Side-chain substitutions in a minibinder against a SnoaL-like domain-containing protein

The starting design is an 86-residue minibinder that lays its fourth strand alongside a strand of its target, a SnoaL-like domain-containing protein. The structures and binding effects described here are model predictions, and experiments might show something different.

Target sequence: MTTREVVEKFLGLLAAGDPDAVAELFADEIDWYVPGSPQLPWTGRRTTSAEVADYLRVLGENIVPEKNVDHVEALVVDGDRAVLLGEFSRVARSTGRSYQMPVALHFQVTDGEITKLYLYEDTLKVAQAYAE

Starting binder: GVLREVTLTLKDGSELVVEEYEDYFLIIYKLTDGSIYLMRTDKEDVDVEDIANEFKKYLENGEVDLDDPFTSDDVTYKIIEKLLNQ

Predicted complex (target, then binder):
Amino acid sequence: MTTREVVEKFLGLLAAGDPDAVAELFADEIDWYVPGSPQLPWTGRRTTSAEVADYLRVLGENIVPEKNVDHVEALVVDGDRAVLLGEFSRVARSTGRSYQMPVALHFQVTDGEITKLYLYEDTLKVAQAYAE
Amino acid sequence: GVLREVTLTLKDGSELVVEEYEDYFLIIYKLTDGSIYLMRTDKEDVDVEDIANEFKKYLENGEVDLDDPFTSDDVTYKIIEKLLNQ
């Protein structure tokens, strides 16, 4: 699969909410970073594909998945790197608050596998959505 | 995988794909400018073709505000309730 094809498959599987299928797109060892409040259990760094599946399960327990909306405005590809630009909309399960913000995901794809994923989003907005 | 898939082309040339999974539907709306919306809803005892056709009507009538995620979510719930009560 090309870099574009891998990222497009990631997007579809992510939206479908299949953690194990998403993790299969990753190399065994990865460079993963989701920024945000350390009080939120899904933020931080991960180094293995198994941890990707764990991240998605933890995140899924903290959102209302049937209210997810993903908007992909553009996917920019340059060789083995890609940047997905868009907006993600979520509802925090614990508070019932909605949040929507621009996002960027920076991917690196090596030999048809994702080796890097960095999420860029409004971390204050996310933290405020979960604040009690 | 995908159990069933319905693809519809709207009047403006955009594409609506609804994928049926075991426990949910994934609604994928591909605009003519290349942007994409993906929305998930829990599966009810409704036909995937009926959801796709109803969502197409809402989109073509301008009744879905894609900049407001609650409007899109409300539309999917209204469609499901309508179909369950027929």
């Amino acid at each position: 699969m090309t870099t574009r094809e891998v990222v497009e498959k990631f997007l579809g599987l992510l939206a479908a909410g299949d953690p194990d299928a998403v993790a299969e797109l990753f190399a065994d060892e990865i460079d993963w970073y989701v920024p945000g409040s350390p009080q939120l259990p899904w933020t931080g760094r991960r180094t293995t594909s198994a941890e990707v599946a764990d991240y998605l399960r933890v995140l899924g327990e903290n959102i209302v998945p049937e209210k997810n909306v993903d908007h992909v405005e553009a996917l920019v590809v340059d060789g083995d790197r890609a940047v997905l630009l868009g907006e993600f909309s979520r509802v925090a399960r614990s508070t019932g608050r909605s949040y929507q913000m621009p996002v960027a995901l920076h991917f690196q794809v090596t030999d048809g596998e994702i080796t890097k994923l960095y999420l860029y989003e409004d971390t204050l907005k996310v933290a405020q959505a979960y604040a009690e | 995988g995908v159990l069933r898939e319905v693809t519809l082309t709207l009047k403006d040339g955009s594409e609506l794909v609804v994928e049926e999974y075991e426990d949910y539907f994934l609604i994928i709306y591909k605009l003519t400018d290349g942007s994409i919306y993906l929305m998930r809803t829990d599966k009810e005892d409704v036909d995937v073709e009926d959801i796709a056709n109803e969502f197409k009507k809402y989109l073509e009538n301008g009744e879905v505000d894609l900049d407001d995620p609650f409007t899109s979510d409300d539309v999917t719930y209204k469609i499901i309730e309508k179909l369950l009560n027929q």

Binder Ile36 and Leu38 pair, backbone to backbone, with target Val72 and Asp70. Along that strand, binder Tyr37 rests against target His71, and the Leu38 side chain reaches target Leu11 and Ala15. Binder Tyr21, Tyr24, Leu26 and Arg40 gather around target Ala16, at the end of a helix. From the binder's second helix, Pro69 and Phe70 cover part of the target's sheet. Each trial modifies the best binder so far, the parent sequence.

The first trial changes proline 69 to alanine and aspartate 73 to asparagine, and the variant is predicted to keep its affinity. Ala69 gives up the proline's contacts with target Val69, Ser89 and Gln100, while Asn73 hydrogen-bonds to the backbone of target Glu66 and meets Lys67 and Val69. Loss and gain may cancel, and neither substitution is kept.

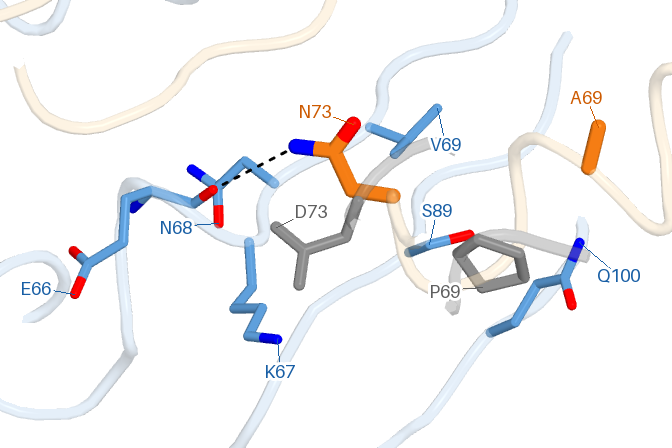
Proline 69 to alanine and aspartate 73 to asparagine, with old side chains gray, new ones orange and target residues, including Glu66 and Val69, blue. Here and below, any dashes link polar atoms that lie close in one sampled model; the text goes by what most predictions agree on, which may be fewer bonds.

Leucine 38 to asparagine comes out as probably looser than the parent sequence. The backbone pairing with target Asp70 survives, but contact with target Leu11 goes. A polar amide seems a poor substitute for leucine against this hydrophobic patch.

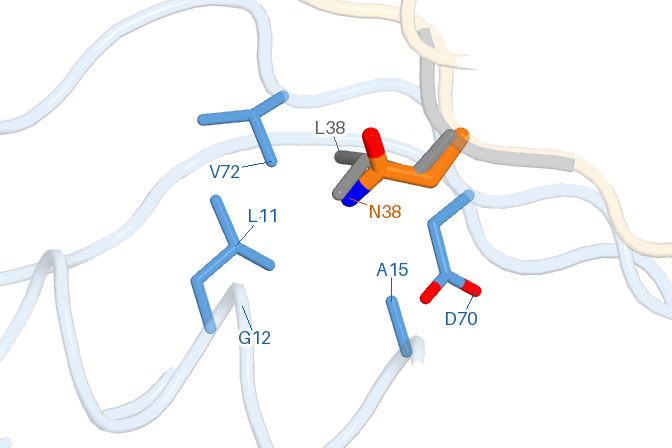
Leucine 38 to asparagine, beside target Leu11, Ala15 and Asp70.

Checked in silico, methionine 39 to phenylalanine looks like a wash and is not retained. Either side chain reaches target Val69 from the pairing strand, so the ring apparently adds little.

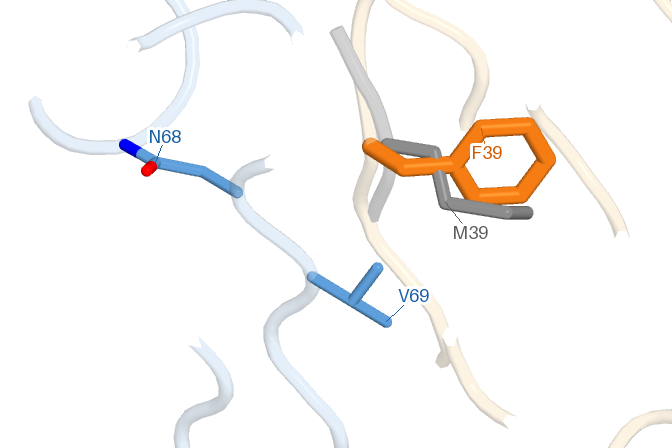
Methionine 39 to phenylalanine, with target Asn68 and Val69.

With tyrosine 37 to aspartate and threonine 41 to asparagine, the binder is computed to bind far more weakly than the parent sequence. Asp37 replaces the ring's packing against target His71 with a hydrogen bond, and Asn41 makes fuller contact with target Glu66. Losing the ring may be costly, though this trial cannot apportion the damage.

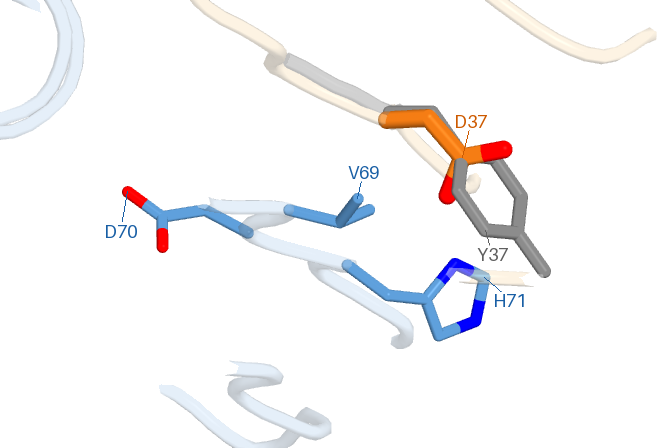
Tyrosine 37 to aspartate, near target Asp70 and His71.

Against the parent sequence, arginine 40 to methionine likely ties on binding. A hydrogen bond to the backbone of target Ala16 gives way to nonpolar contact with Ala16 and Pro65, seemingly an even trade. The binder keeps Arg40.

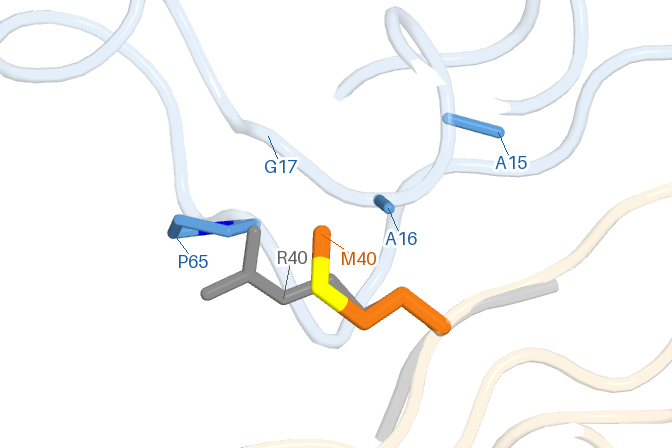
Arginine 40 to methionine, beside target Ala16 and Pro65.

The variant combining leucine 26 to phenylalanine and aspartate 73 to arginine is predicted to lose affinity. On the third strand, Phe26 still touches target Ala15, but both it and binder Tyr21 lose target Ala16. Arg73 lies against target Lys67, bringing like charges together. Either substitution could be responsible.

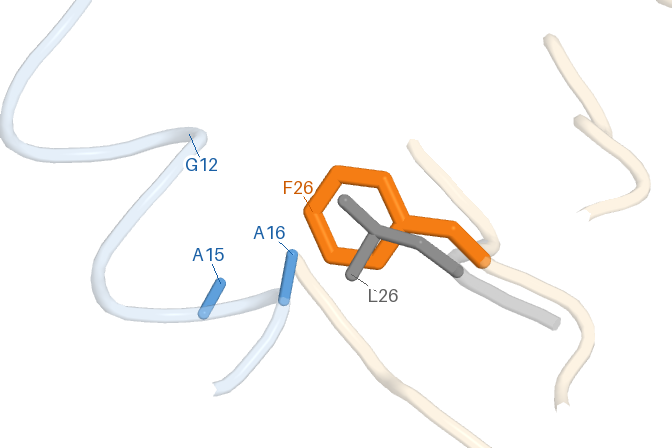
Leucine 26 to phenylalanine, with target Gly12, Ala15 and Ala16.

Arginine 40 to glutamate with aspartate 67 to leucine is flagged as probably looser than the parent sequence. Glu40 touches target Pro65 but lacks the hydrogen bond to Ala16. From a binder loop, Leu67 reaches target His71 and Glu87 and makes backbone hydrogen bonds to Ser89 and Gln100. These gains apparently fail to cover the losses, which include binder Leu26 leaving target Ala16 and binder Pro69 leaving target Val69.

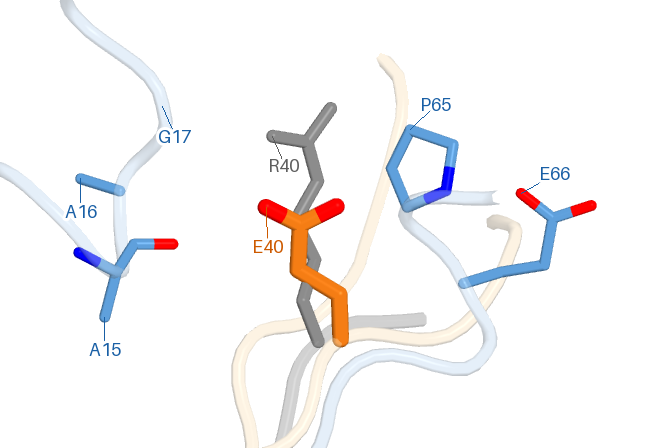
Arginine 40 to glutamate, near target Ala16, Pro65 and Glu66.

In silico, aspartate 67 to serine looks neutral and is set aside. The aspartate only grazes target Gln100 and the serine holds no lasting contact, so little seems at stake.

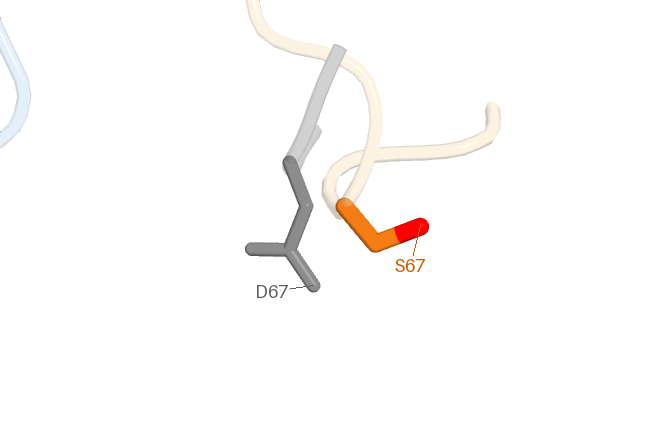
Aspartate 67 to serine, with no target residue near enough to draw.

Evaluated together, tyrosine 37 to glutamine and proline 69 to tyrosine give far weaker predicted binding than the parent sequence. The variant cannot be placed reliably, so its contacts are unknown. Disturbing the packing at target His71 and around target Val69 at once may be too much.

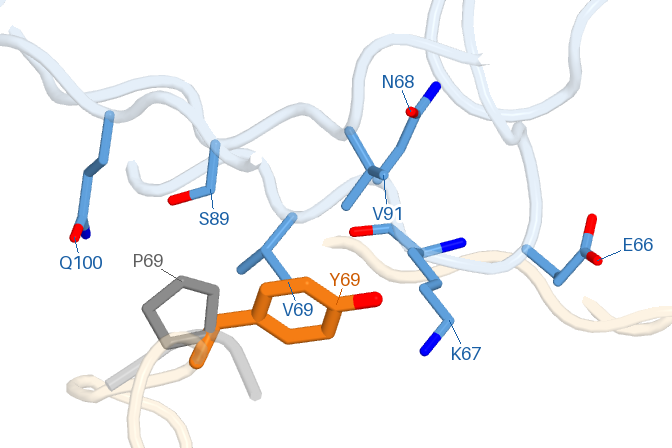
Proline 69 to tyrosine, with target Val69, Ser89 and Gln100.

Compared with the parent sequence, tyrosine 37 to serine likely loses on binding. Serine hydrogen-bonds to target His71, as aspartate does, but here the substitution stands alone. That suggests a small polar group cannot replace the broad contact of an aromatic ring.

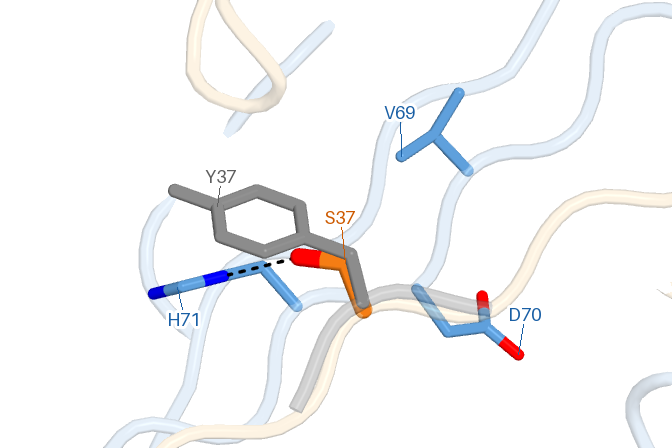
Tyrosine 37 to serine, beside target Asp70 and His71.

The variant with isoleucine 36 to proline and aspartate 67 to serine suffers a large loss of predicted affinity. No dependable bound arrangement emerges. Since Ser67 alone is neutral, proline is the likely cause: it lacks an amide hydrogen and constrains the backbone just where Ile36 pairs with target Val72.

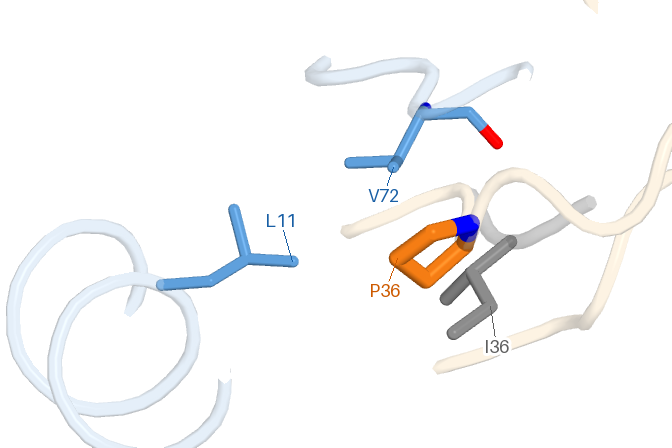
Isoleucine 36 to proline, overlaid on the parent's pose, with target Leu11 and Val72.

Aspartate 67 to histidine is probably indistinguishable from the parent sequence in binding. Like serine, histidine finds no steady partner on the target from this loop, and it is not kept.

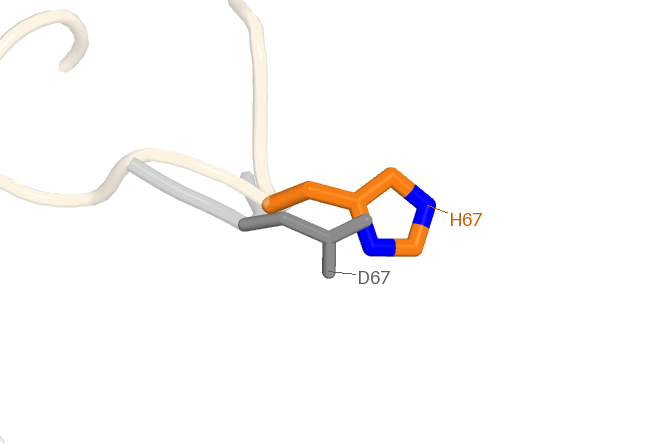
Aspartate 67 to histidine, with no target residue in drawing range.

Modelled alone, proline 69 to glycine looks like another wash. Glycine only brushes target Val69, Ser89 and Gln100, so the proline's closer packing appears dispensable. The parent sequence stands.

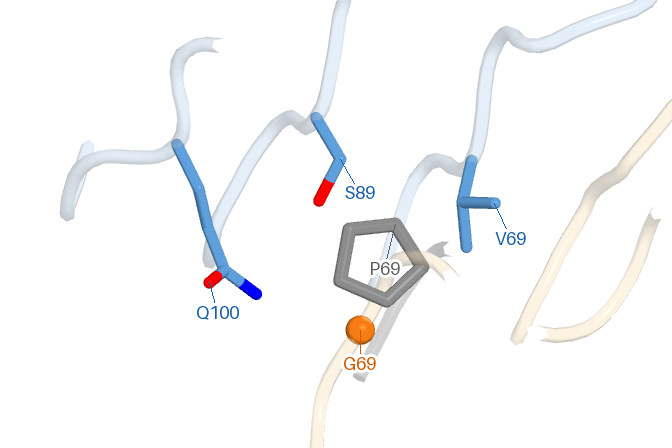
Proline 69 to glycine, near target Val69, Ser89 and Gln100.

With aspartate 73 to tyrosine and threonine 76 to lysine, the binder is expected to bind more strongly than the parent sequence. Tyr73 lies against target Glu66 and Lys67, which the aspartate scarcely reaches, and Lys76 hydrogen-bonds to the Glu66 backbone where threonine has no stable contact. Binder Tyr21 and Leu26 lose target Ala16. More packing and less negative charge near the glutamate plausibly outweigh that, though neither substitution is isolated. Both are carried forward.

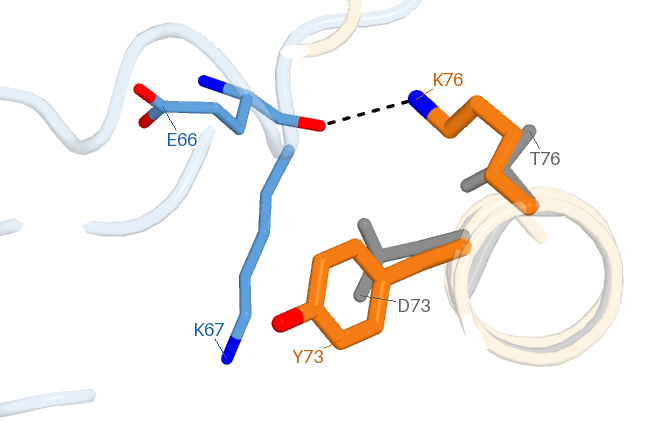
Aspartate 73 to tyrosine and threonine 76 to lysine, beside target Glu66 and Lys67.

Against this new parent sequence, leucine 26 to arginine likely loses on binding. Arg26 keeps target Ala15 and hydrogen-bonds to the backbone of target Gly12, but binder Leu38 loses its contact with Ala15. A long, charged side chain may unsettle this small nonpolar patch.

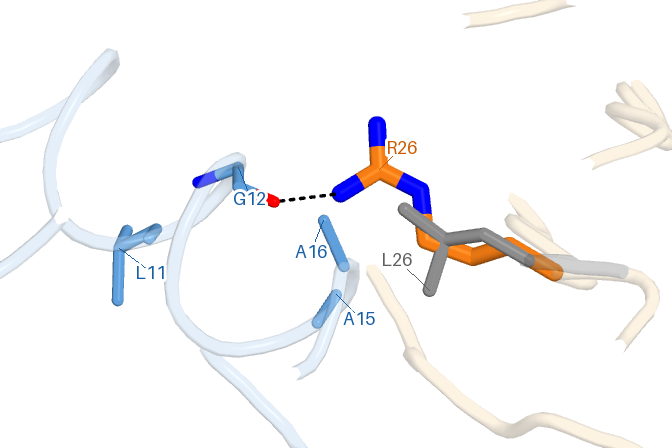
Leucine 26 to arginine, with target Gly12 and Ala15.

The tyrosine 77 to lysine variant gains predicted affinity and becomes the parent sequence. Neither residue, on the binder's second helix, touches the target consistently, so contacts do not explain the gain. Longer-range attraction to target Glu66 is one possibility.

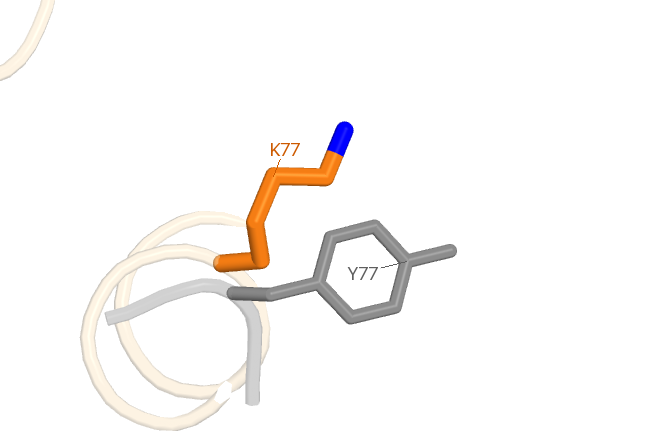
Tyrosine 77 to lysine, with no target residue close enough to show.

Phenylalanine 70 to glutamine comes out as probably level with the parent sequence. The ring's packing against target Lys67, Val91 and Ser98 becomes a hydrogen bond to Lys67. Meanwhile target Glu66 gains hydrogen bonds from binder Thr41 and Asp42 and a salt bridge with binder Lys77, which may compensate. Phe70 stays in the binder.

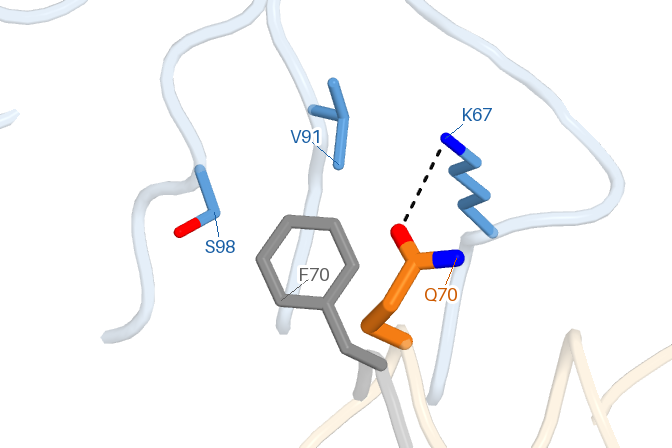
Phenylalanine 70 to glutamine, near target Lys67, Val91 and Ser98.

Checked in silico, isoleucine 51 to phenylalanine looks like an upgrade and is kept. This position on the binder's first helix has no persistent target contact before or after. Binder Thr41 and the Asp42 backbone gain hydrogen bonds to target Glu66, so the effect may be indirect, through the binder's own packing.

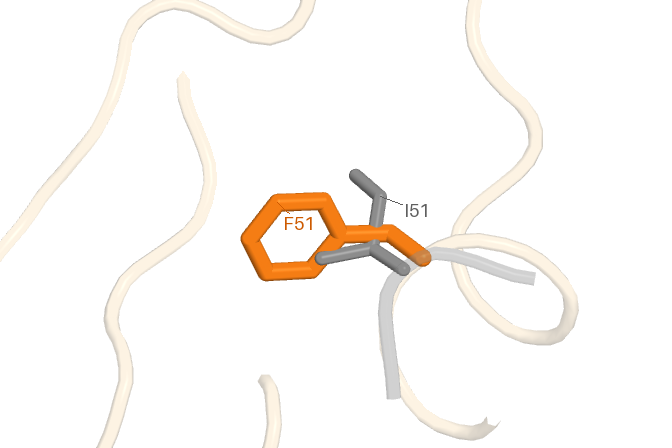
Isoleucine 51 to phenylalanine, with no target residue near enough to appear.

The best design carries Phe51, Tyr73, Lys76 and Lys77. Its interface is modelled with confidence, and it is predicted to bind far better than the start.

Final binder: GVLREVTLTLKDGSELVVEEYEDYFLIIYKLTDGSIYLMRTDKEDVDVEDFANEFKKYLENGEVDLDDPFTSYDVKKKIIEKLLNQ

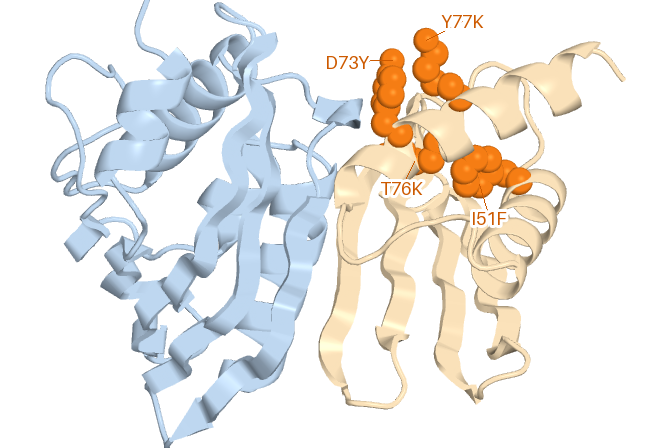
The final complex, with the target pale blue, the binder pale orange and side chains that differ from the start as orange spheres.

The predictions favor a binder whose Ile36 and Leu38 stay paired with the target's strand, with an aromatic ring at position 37 against target His71 and leucines at 26 and 38 against target Ala15. Around target Glu66 and Lys67, they favor binder Tyr73 and Lys76 together, while Lys77 and Phe51 help without steady contact. Binder positions 39, 40, 67, 69 and 70 tolerate the single substitutions tried. What to avoid is proline at the paired position 36, and polar or charged replacements at 26, 37 or 38, even when they offer a new hydrogen bond.